Designing a minibinder against a Pseudolabrys DUF1311 protein

How do we cover a surface where greasy and polar chemistry sit side by side? Our site, on a DUF1311 domain-containing protein from Pseudolabrys, mixes methionines and aromatic rings with charged side chains and loop backbone. A binder has to bury the nonpolar parts without stranding polar groups away from water.

Here is the target: MGYALMRALLVALAVATFAAGPWPAEAAQPSKFAAKDSAEIQDCIKSKPGKEEACIGIVSEPCLNRDETKSTADMNACVDRELAVWDDILNETFRRLRDKLDAQQKEKLRDMQRAWIVSKEKTCAFYWDYFQGTMASPMAASCVNRETARRALFLLGFLVDADSSK

And here is our starting minibinder, 64 residues long: MVLSSIQVKIVIKQLKIKIEKTKDPEKKKKLEKLLKELKKAFSKGDPKEMQKVVKIAQKEFFRE

In silico complex, binder last:
């Protein structure tokens, strides 16, 4: 109960459930930056086969570098702006991969993703306990972004393989 | 601990903000040295030096 609400509160303005009902993850009305950011990350992924993790940070790092980024809240907003894209990629990739799998494979995919959610939550929450000060919030947010991006790319690898079938 | 590129950029920004708000000239000089060292370590891709600088910054200036 509580951690599901906190997850929804912290990240989930853009996130539906990984149980993968028919609901898209908050994509009904993208902001003017969402389409641009998505295109930038998608183009980066396509241009770096085998090195897609290099695309993590390409939205958030320039945002962090701006003179207008002057507070912890500003830093978190920069990271969350990128996270929204990776979360959309993860949800879409999960849905598409699931649709290519048989019933047993679907069950194992869901089990894997539920375990990953718990691991991500505990892993990224550790930054609050480790740093314990004003460094903690954006460090934890960055952890969520990186964990989500890496998981999206991990699932994308399976999807690409499944699409090439044979 | 291995720091991601985003995490290093966060610490760089945190150091810049702390420098701006610090009036004590000795603390300000130490913060400016840490910022210069972190930027140098980042440009060289030296993760051990980046971790060293971040640990010093955390311990001395950000454990409030």
């Amino acid at each position: 109960m509580g951690y599901a609400l906190m997850r929804a509160l912290l990240v989930a303005l853009a996130v539906a459930t990984f149980a993968a009902g028919p609901w898209p993850a908050e994509a009904a009305q993208p902001s003017k930056f969402a389409a641009k950011d998505s295109a930038e990350i998608q183009d980066c992924i396509k241009s770096k086969p085998g090195k897609e993790e290099a695309c993590i940070g390409i939205v958030s790092e320039p945002c962090l570098n701006r003179d207008e980024t002057k507070s912890t809240a500003d830093m978190n907003a920069c990271v969350d702006r990128e996270l929204a894209v990776w979360d959309d990629i993860l949800n879409e990739t999960f849905r598409r991969l699931r649709d290519k799998l048989d019933a047993q494979q679907k069950e194992k995919l869901r089990d894997m993703q539920r375990a990953w959610i718990v691991s991500k939550e505990k892993t990224c929450a550790f930054y609050w306990d480790y740093f314990q000060g004003t460094m903690a919030s954006p460090m934890a947010a960055s952890c969520v972004n990186r964990e989500t991006a890496r998981r999206a790319l991990f699932l994308l690898g399976f999807l690409v393989d499944a699409d090439s079938s044979k | 601990m291995v720091l991601s590129s985003i995490q290093v950029k966060i610490v760089i920004k945190q150091l810049k903000i702390k420098i701006e708000k610090t009036k004590d000239p000795e603390k300000k000089k130490k913060l400016e040295k840490l910022l210069k060292e972190l930027k140098k370590a980042f440009s060289k891709g030296d993760p051990k030096e980046m971790q060293k600088v971040v640990k010093i910054a955390q311990k001395e200036f950000f454990r409030e």

The binder meets the target mainly through helix 1, with further contacts from helix 3 and both ends of the chain. Every structure and outcome we discuss is a computed prediction, and none is a measurement. Each trial makes substitutions in the best design so far and is compared with it.

Trial 1. In terms of predicted binding, Q58W/F62Y makes the binder inferior to the starting design. On helix 3, Q58 lies against the target's F131 and M135, whereas tryptophan keeps only F131. In the binder's tail, tyrosine gives up the contact of F62 with target M135, and binder V11 loses that methionine too. Uncovering M135 is a plausible cost, though we cannot divide the blame between the substitutions.

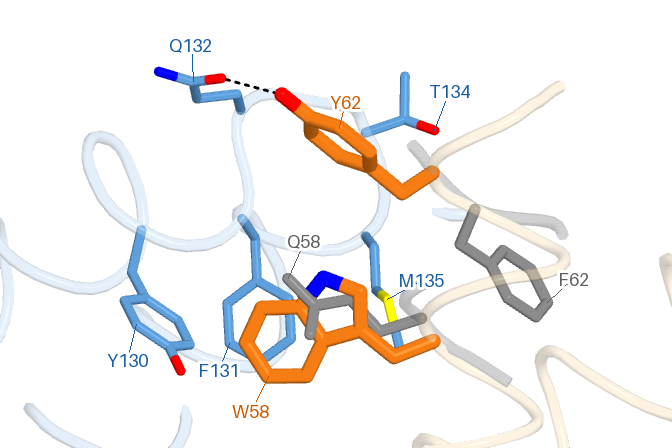
Q58W/F62Y near target F131, Q132 and M135, with old side chains in gray, new ones in orange and target residues in blue. In every panel, a dashed line is a polar contact in that particular model; a bond that most other predictions lack is treated as absent in the text.

Trial 2. Introduced into the binder, M1L/K13S gives a lower predicted affinity. K13, on helix 1, hydrogen-bonds to the backbone of target R66 and T69 and rests against T69 and M75. Serine retains only M75, probably because it is too short to reach that backbone. Position 1 also shifts from target F131 to Y130, so either substitution may contribute.

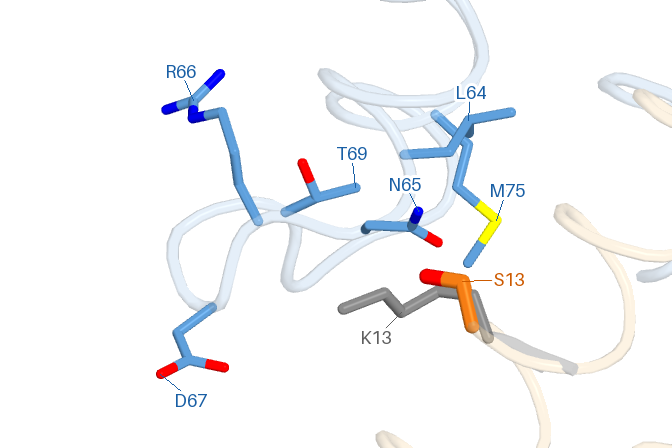
K13S beside target R66, T69 and M75.

Trial 3. The summary for V54M is a predicted setback. Valine, on helix 3, only grazes target M135, while the longer methionine settles against both F131 and M135. That looks like a gain, so the contacts do not explain the result.

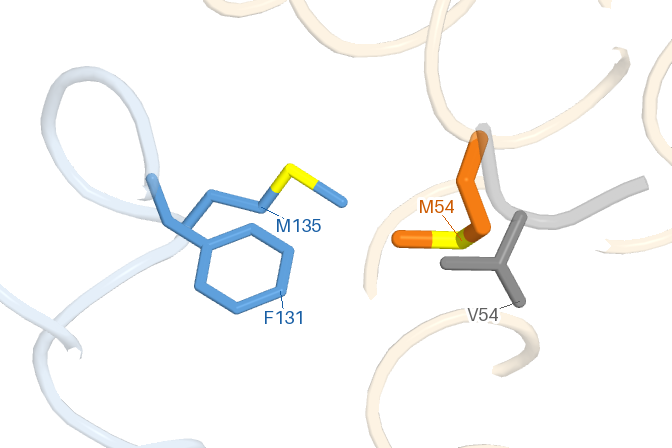
V54M with target F131 and M135.

Trial 4. Here is the call for Q58H: predicted binding is up. Histidine preserves the glutamine's packing against target F131 and M135 and adds a hydrogen bond to the backbone of F131. Its compact ring seems to position a polar nitrogen well while still covering the nonpolar patch. We carry Q58H forward.

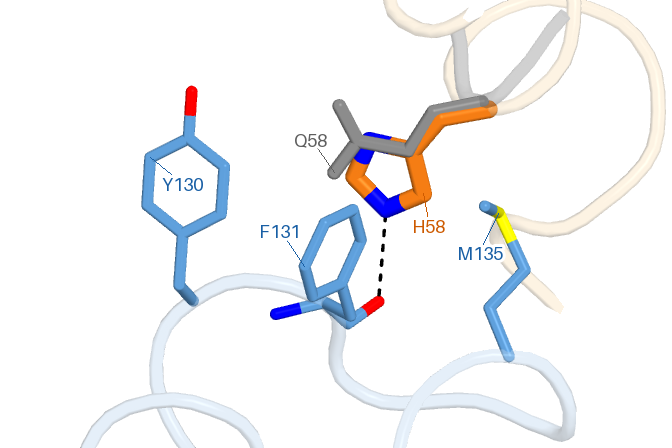
Q58H with target Y130, F131 and M135.

Trial 5. Engagement of the target by the I17M/F62R variant is expected to wane. On helix 1, methionine keeps the contacts of I17 with target K70 and S71 and adds M75. Arginine at 62, however, leaves target M135 and merely brushes F131 and Q132. Losing that hydrophobic contact may outweigh the gains, which include a hydrogen bond from binder K9 to target N65, but neither substitution is tested alone.

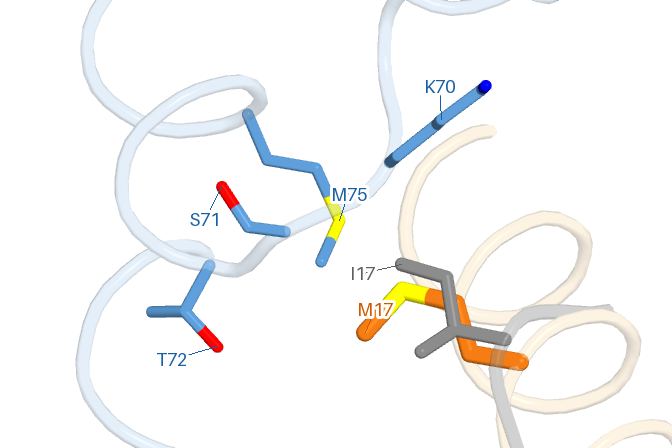
I17M near target K70, S71 and M75.

Trial 6. For binding the target, R63H/E64A is predicted to leave the binder on par with the best design so far. Before the change, R63 skims target Q132 and E64 has no stable partner. Afterward, both tail positions make only glancing contact around target F131 to G133. Little appears to be at stake here, and we keep the original residues.

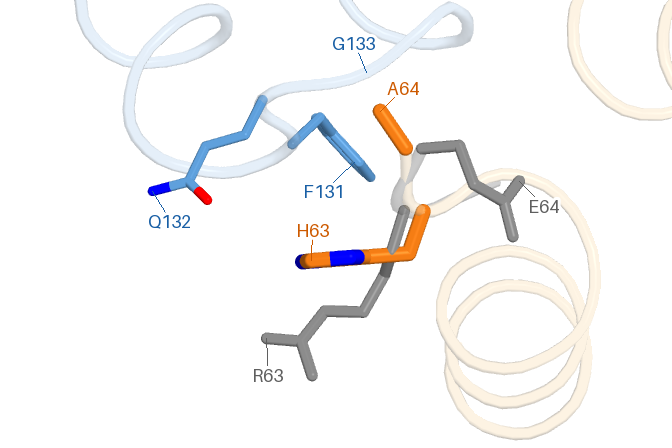
R63H/E64A near target F131, Q132 and G133.

Trial 7. With Q7F in the binder, modelled affinity is compromised. This helix 1 glutamine hydrogen-bonds to target Y127 and touches M139, while phenylalanine lies against Y127, F131 and M139. Farther along the helix, binder I10 loses target M139, and binder K13 loses a hydrogen bond to the backbone of target L64. The bulky ring may be making room for itself at its neighbors' expense.

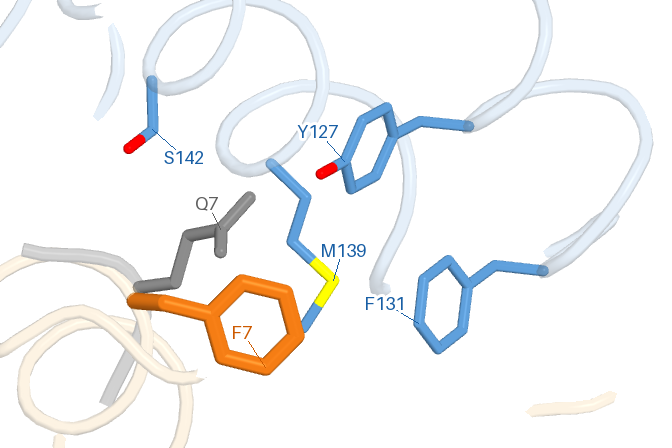
Q7F among target Y127, F131 and M139.

Trial 8. F62W amounts to a setback in computed binding. Tryptophan contacts target M135 just as phenylalanine does, but helix 1 changes its grip. Binder L3 gains target F131, and binder K9 forms a salt bridge with target E61, while hydrogen bonds from binder S5 to that glutamate and from binder K13 to the target's L64 backbone disappear. Perhaps the larger ring alters how the whole binder sits.

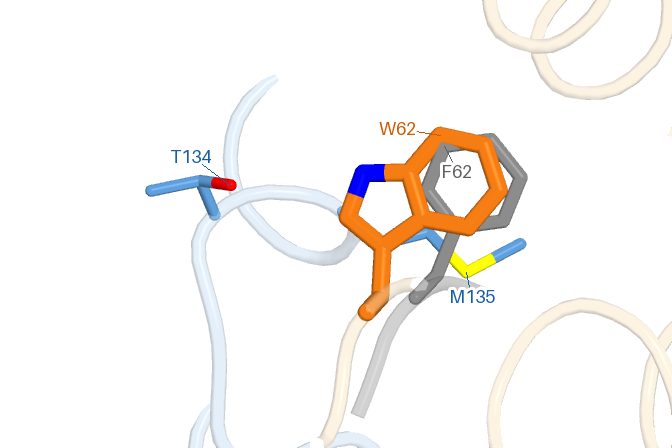
F62W beside target T134 and M135.

Trial 9. For I6E, the call is that predicted binding goes up. The isoleucine on helix 1 rests against target I56, G57 and E61. Glutamate hydrogen-bonds to target S60, S142 and N145, makes a backbone hydrogen bond with E61, and touches V79. Binder K9 also gains a salt bridge to target E61. The carboxylate apparently finds hydroxyl and amide partners that a hydrocarbon cannot use, enough to offset the nearby negative charge of target E82. We keep I6E alongside Q58H.

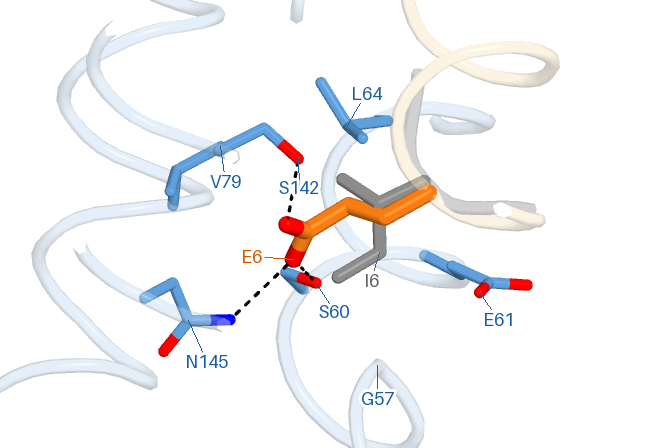
I6E among target S60, E61, V79, S142 and N145.

Trial 10. Engagement by the I17L variant is predicted to stay about the same. Both isomers lean on target K70, which suggests that this contact is indifferent to where the side chain branches. Isoleucine stays.

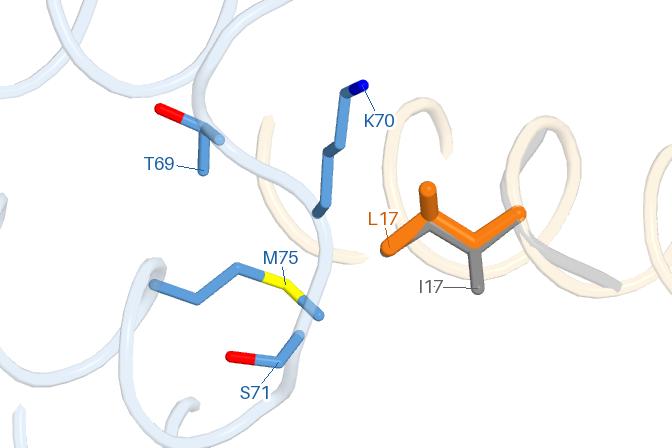
I17L near target K70, S71 and M75.

Trial 11. In terms of expected binding, S4E/S5D makes the binder far inferior to the best design so far. Just ahead of helix 1, position 4 adds a salt bridge to its existing contact with target R146. But aspartate at 5 loses the serine's hydrogen bond to target E61. Binder E6 also loses its backbone hydrogen bond with that glutamate, sits near its negative charge, and leaves target V79. A run of acidic residues probably crowds too much like charge here, although we cannot isolate either substitution.

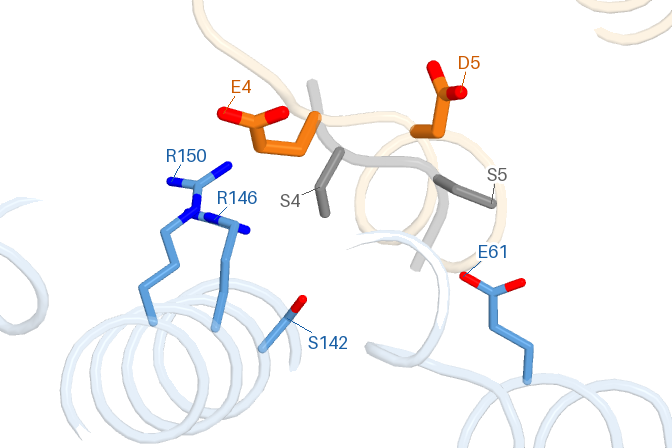
S4E/S5D with target E61, S142, R146 and R150.

Trial 12. Introducing M50Q leaves predicted affinity essentially conserved. Neither methionine nor glutamine at this helix 3 position has a lasting contact with the target, which is presumably why the change in polarity goes unnoticed. We retain M50.

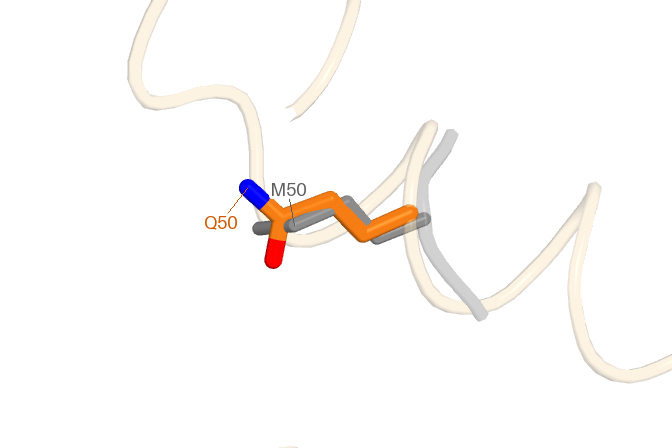
M50Q, with no target residue close enough to be drawn.

Trial 13. Our summary for M1L/F62T is a predicted setback. Leucine at the first position keeps the methionine's contact with target F131. The small, polar threonine loses target M135 and scarcely reaches F131. New contacts elsewhere, such as binder L3 against target M139, do not rescue the pair. Every replacement of F62 so far belongs to a poorer design, suggesting that phenylalanine fits well, though only tryptophan is tested alone.

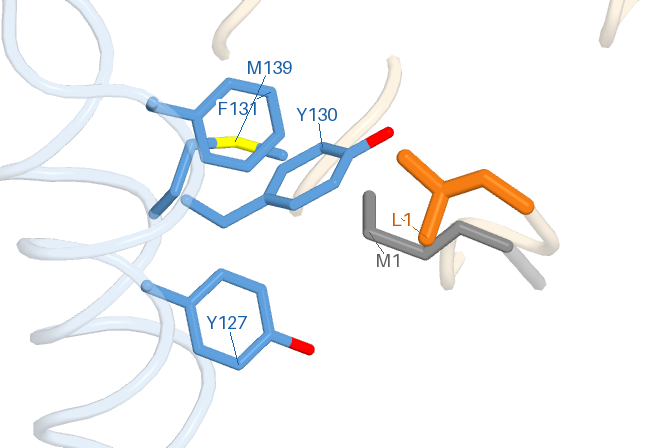
M1L near target Y127, Y130, F131 and M139.

Trial 14. The call for Q7E/Q14L is that computed binding rises. At position 7, glutamate gives up hydrogen bonds to target Y127 and the M139 backbone, still lies against M139, and forms a salt bridge with R146. Leucine, two turns along helix 1, meets the same target M75 and M135 as Q14, now with a wholly nonpolar side chain. Binder I10 gains target M75, and binder F62 makes a backbone-to-backbone hydrogen bond with target T134, while binder V11 loses its methionine contacts. Charge pairing and a better hydrophobic match could each help, and we carry both substitutions forward.

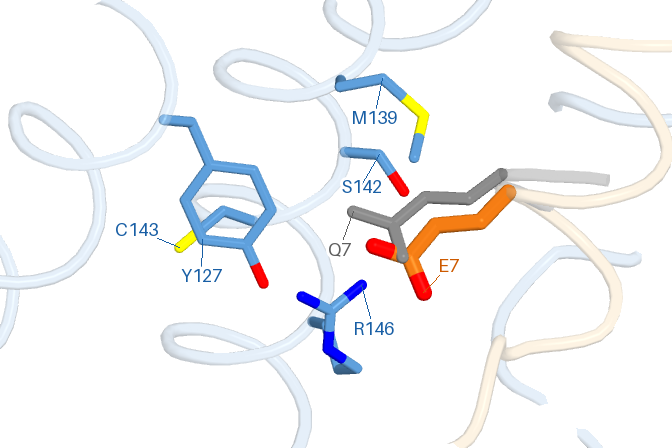
Q7E with target Y127, M139 and R146.

Trial 15. Engagement of the target by the I10M variant weakens in the prediction. In the middle of helix 1, isoleucine nestles among target L64, M75, P138 and M139. Methionine trades M139 for the target's V79 and S142. The branched, less flexible isoleucine may simply fill this hydrophobic space better.

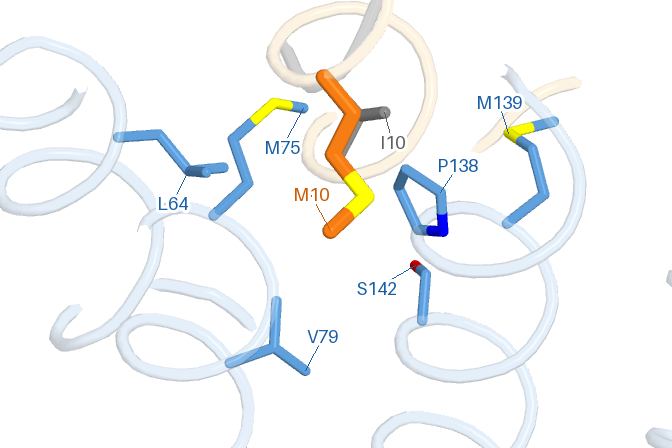
I10M among target L64, M75, V79, P138 and M139.

Trial 16. As a modelled binder, the S5Y variant is inferior to the best design so far. Serine, at the start of helix 1, hydrogen-bonds to target E61. Tyrosine hardly meets that glutamate, and binder K9 loses its salt bridge to it as well. Both side chains carry a hydroxyl, but tyrosine probably holds it too far out.

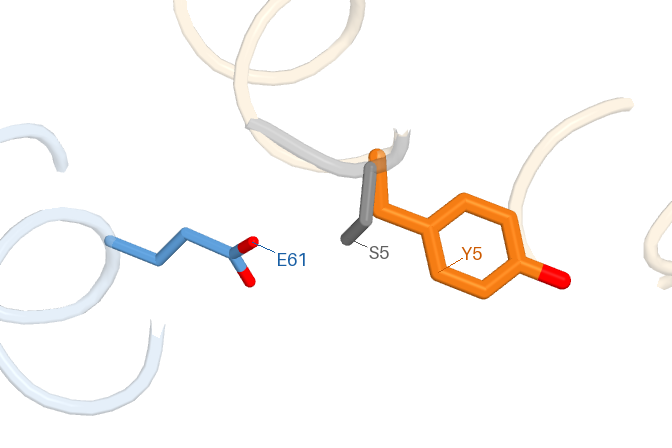
S5Y beside target E61.

The best design overall comes from trial 14 and carries I6E/Q7E/Q14L/Q58H. It is predicted to bind far better than the starting design, and its interface is modelled with confidence.

Here is its sequence: MVLSSEEVKIVIKLLKIKIEKTKDPEKKKKLEKLLKELKKAFSKGDPKEMQKVVKIAHKEFFRE

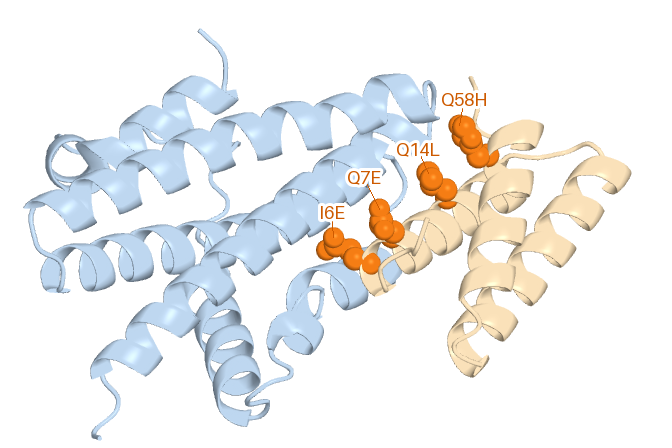
The final complex, with the target in pale blue, the binder in pale orange and the side chains of I6E/Q7E/Q14L/Q58H as orange spheres.

So what does this target want? Early in helix 1, the predictions favor precisely placed polar groups: glutamate at 6 for target S60, S142 and N145, glutamate at 7 for target R146, and serine at 5 with lysine at 9 for target E61. Farther along, they favor isoleucine at 10 and leucine at 14 against the target's methionines, with the caveat that positions 7 and 14 improve the design as a pair. Lysine at 13 reaches the target's backbone around R66, and either isoleucine or leucine serves at 17. Over target F131 and M135, the preference is for histidine at 58 and phenylalanine at 62, which combine packing with hydrogen bonds to the target's backbone.

The predictions disfavor large rings at 5 and 7, methionine at 10 or 54, and designs that replace F62 or shorten K13. They object most strongly to acidic residues at 4 and 5 together, next to the glutamate at 6. Extra contact alone is a poor guide here: the favored side chains match the local chemistry and leave the binder's hold on target E61 and M135 intact.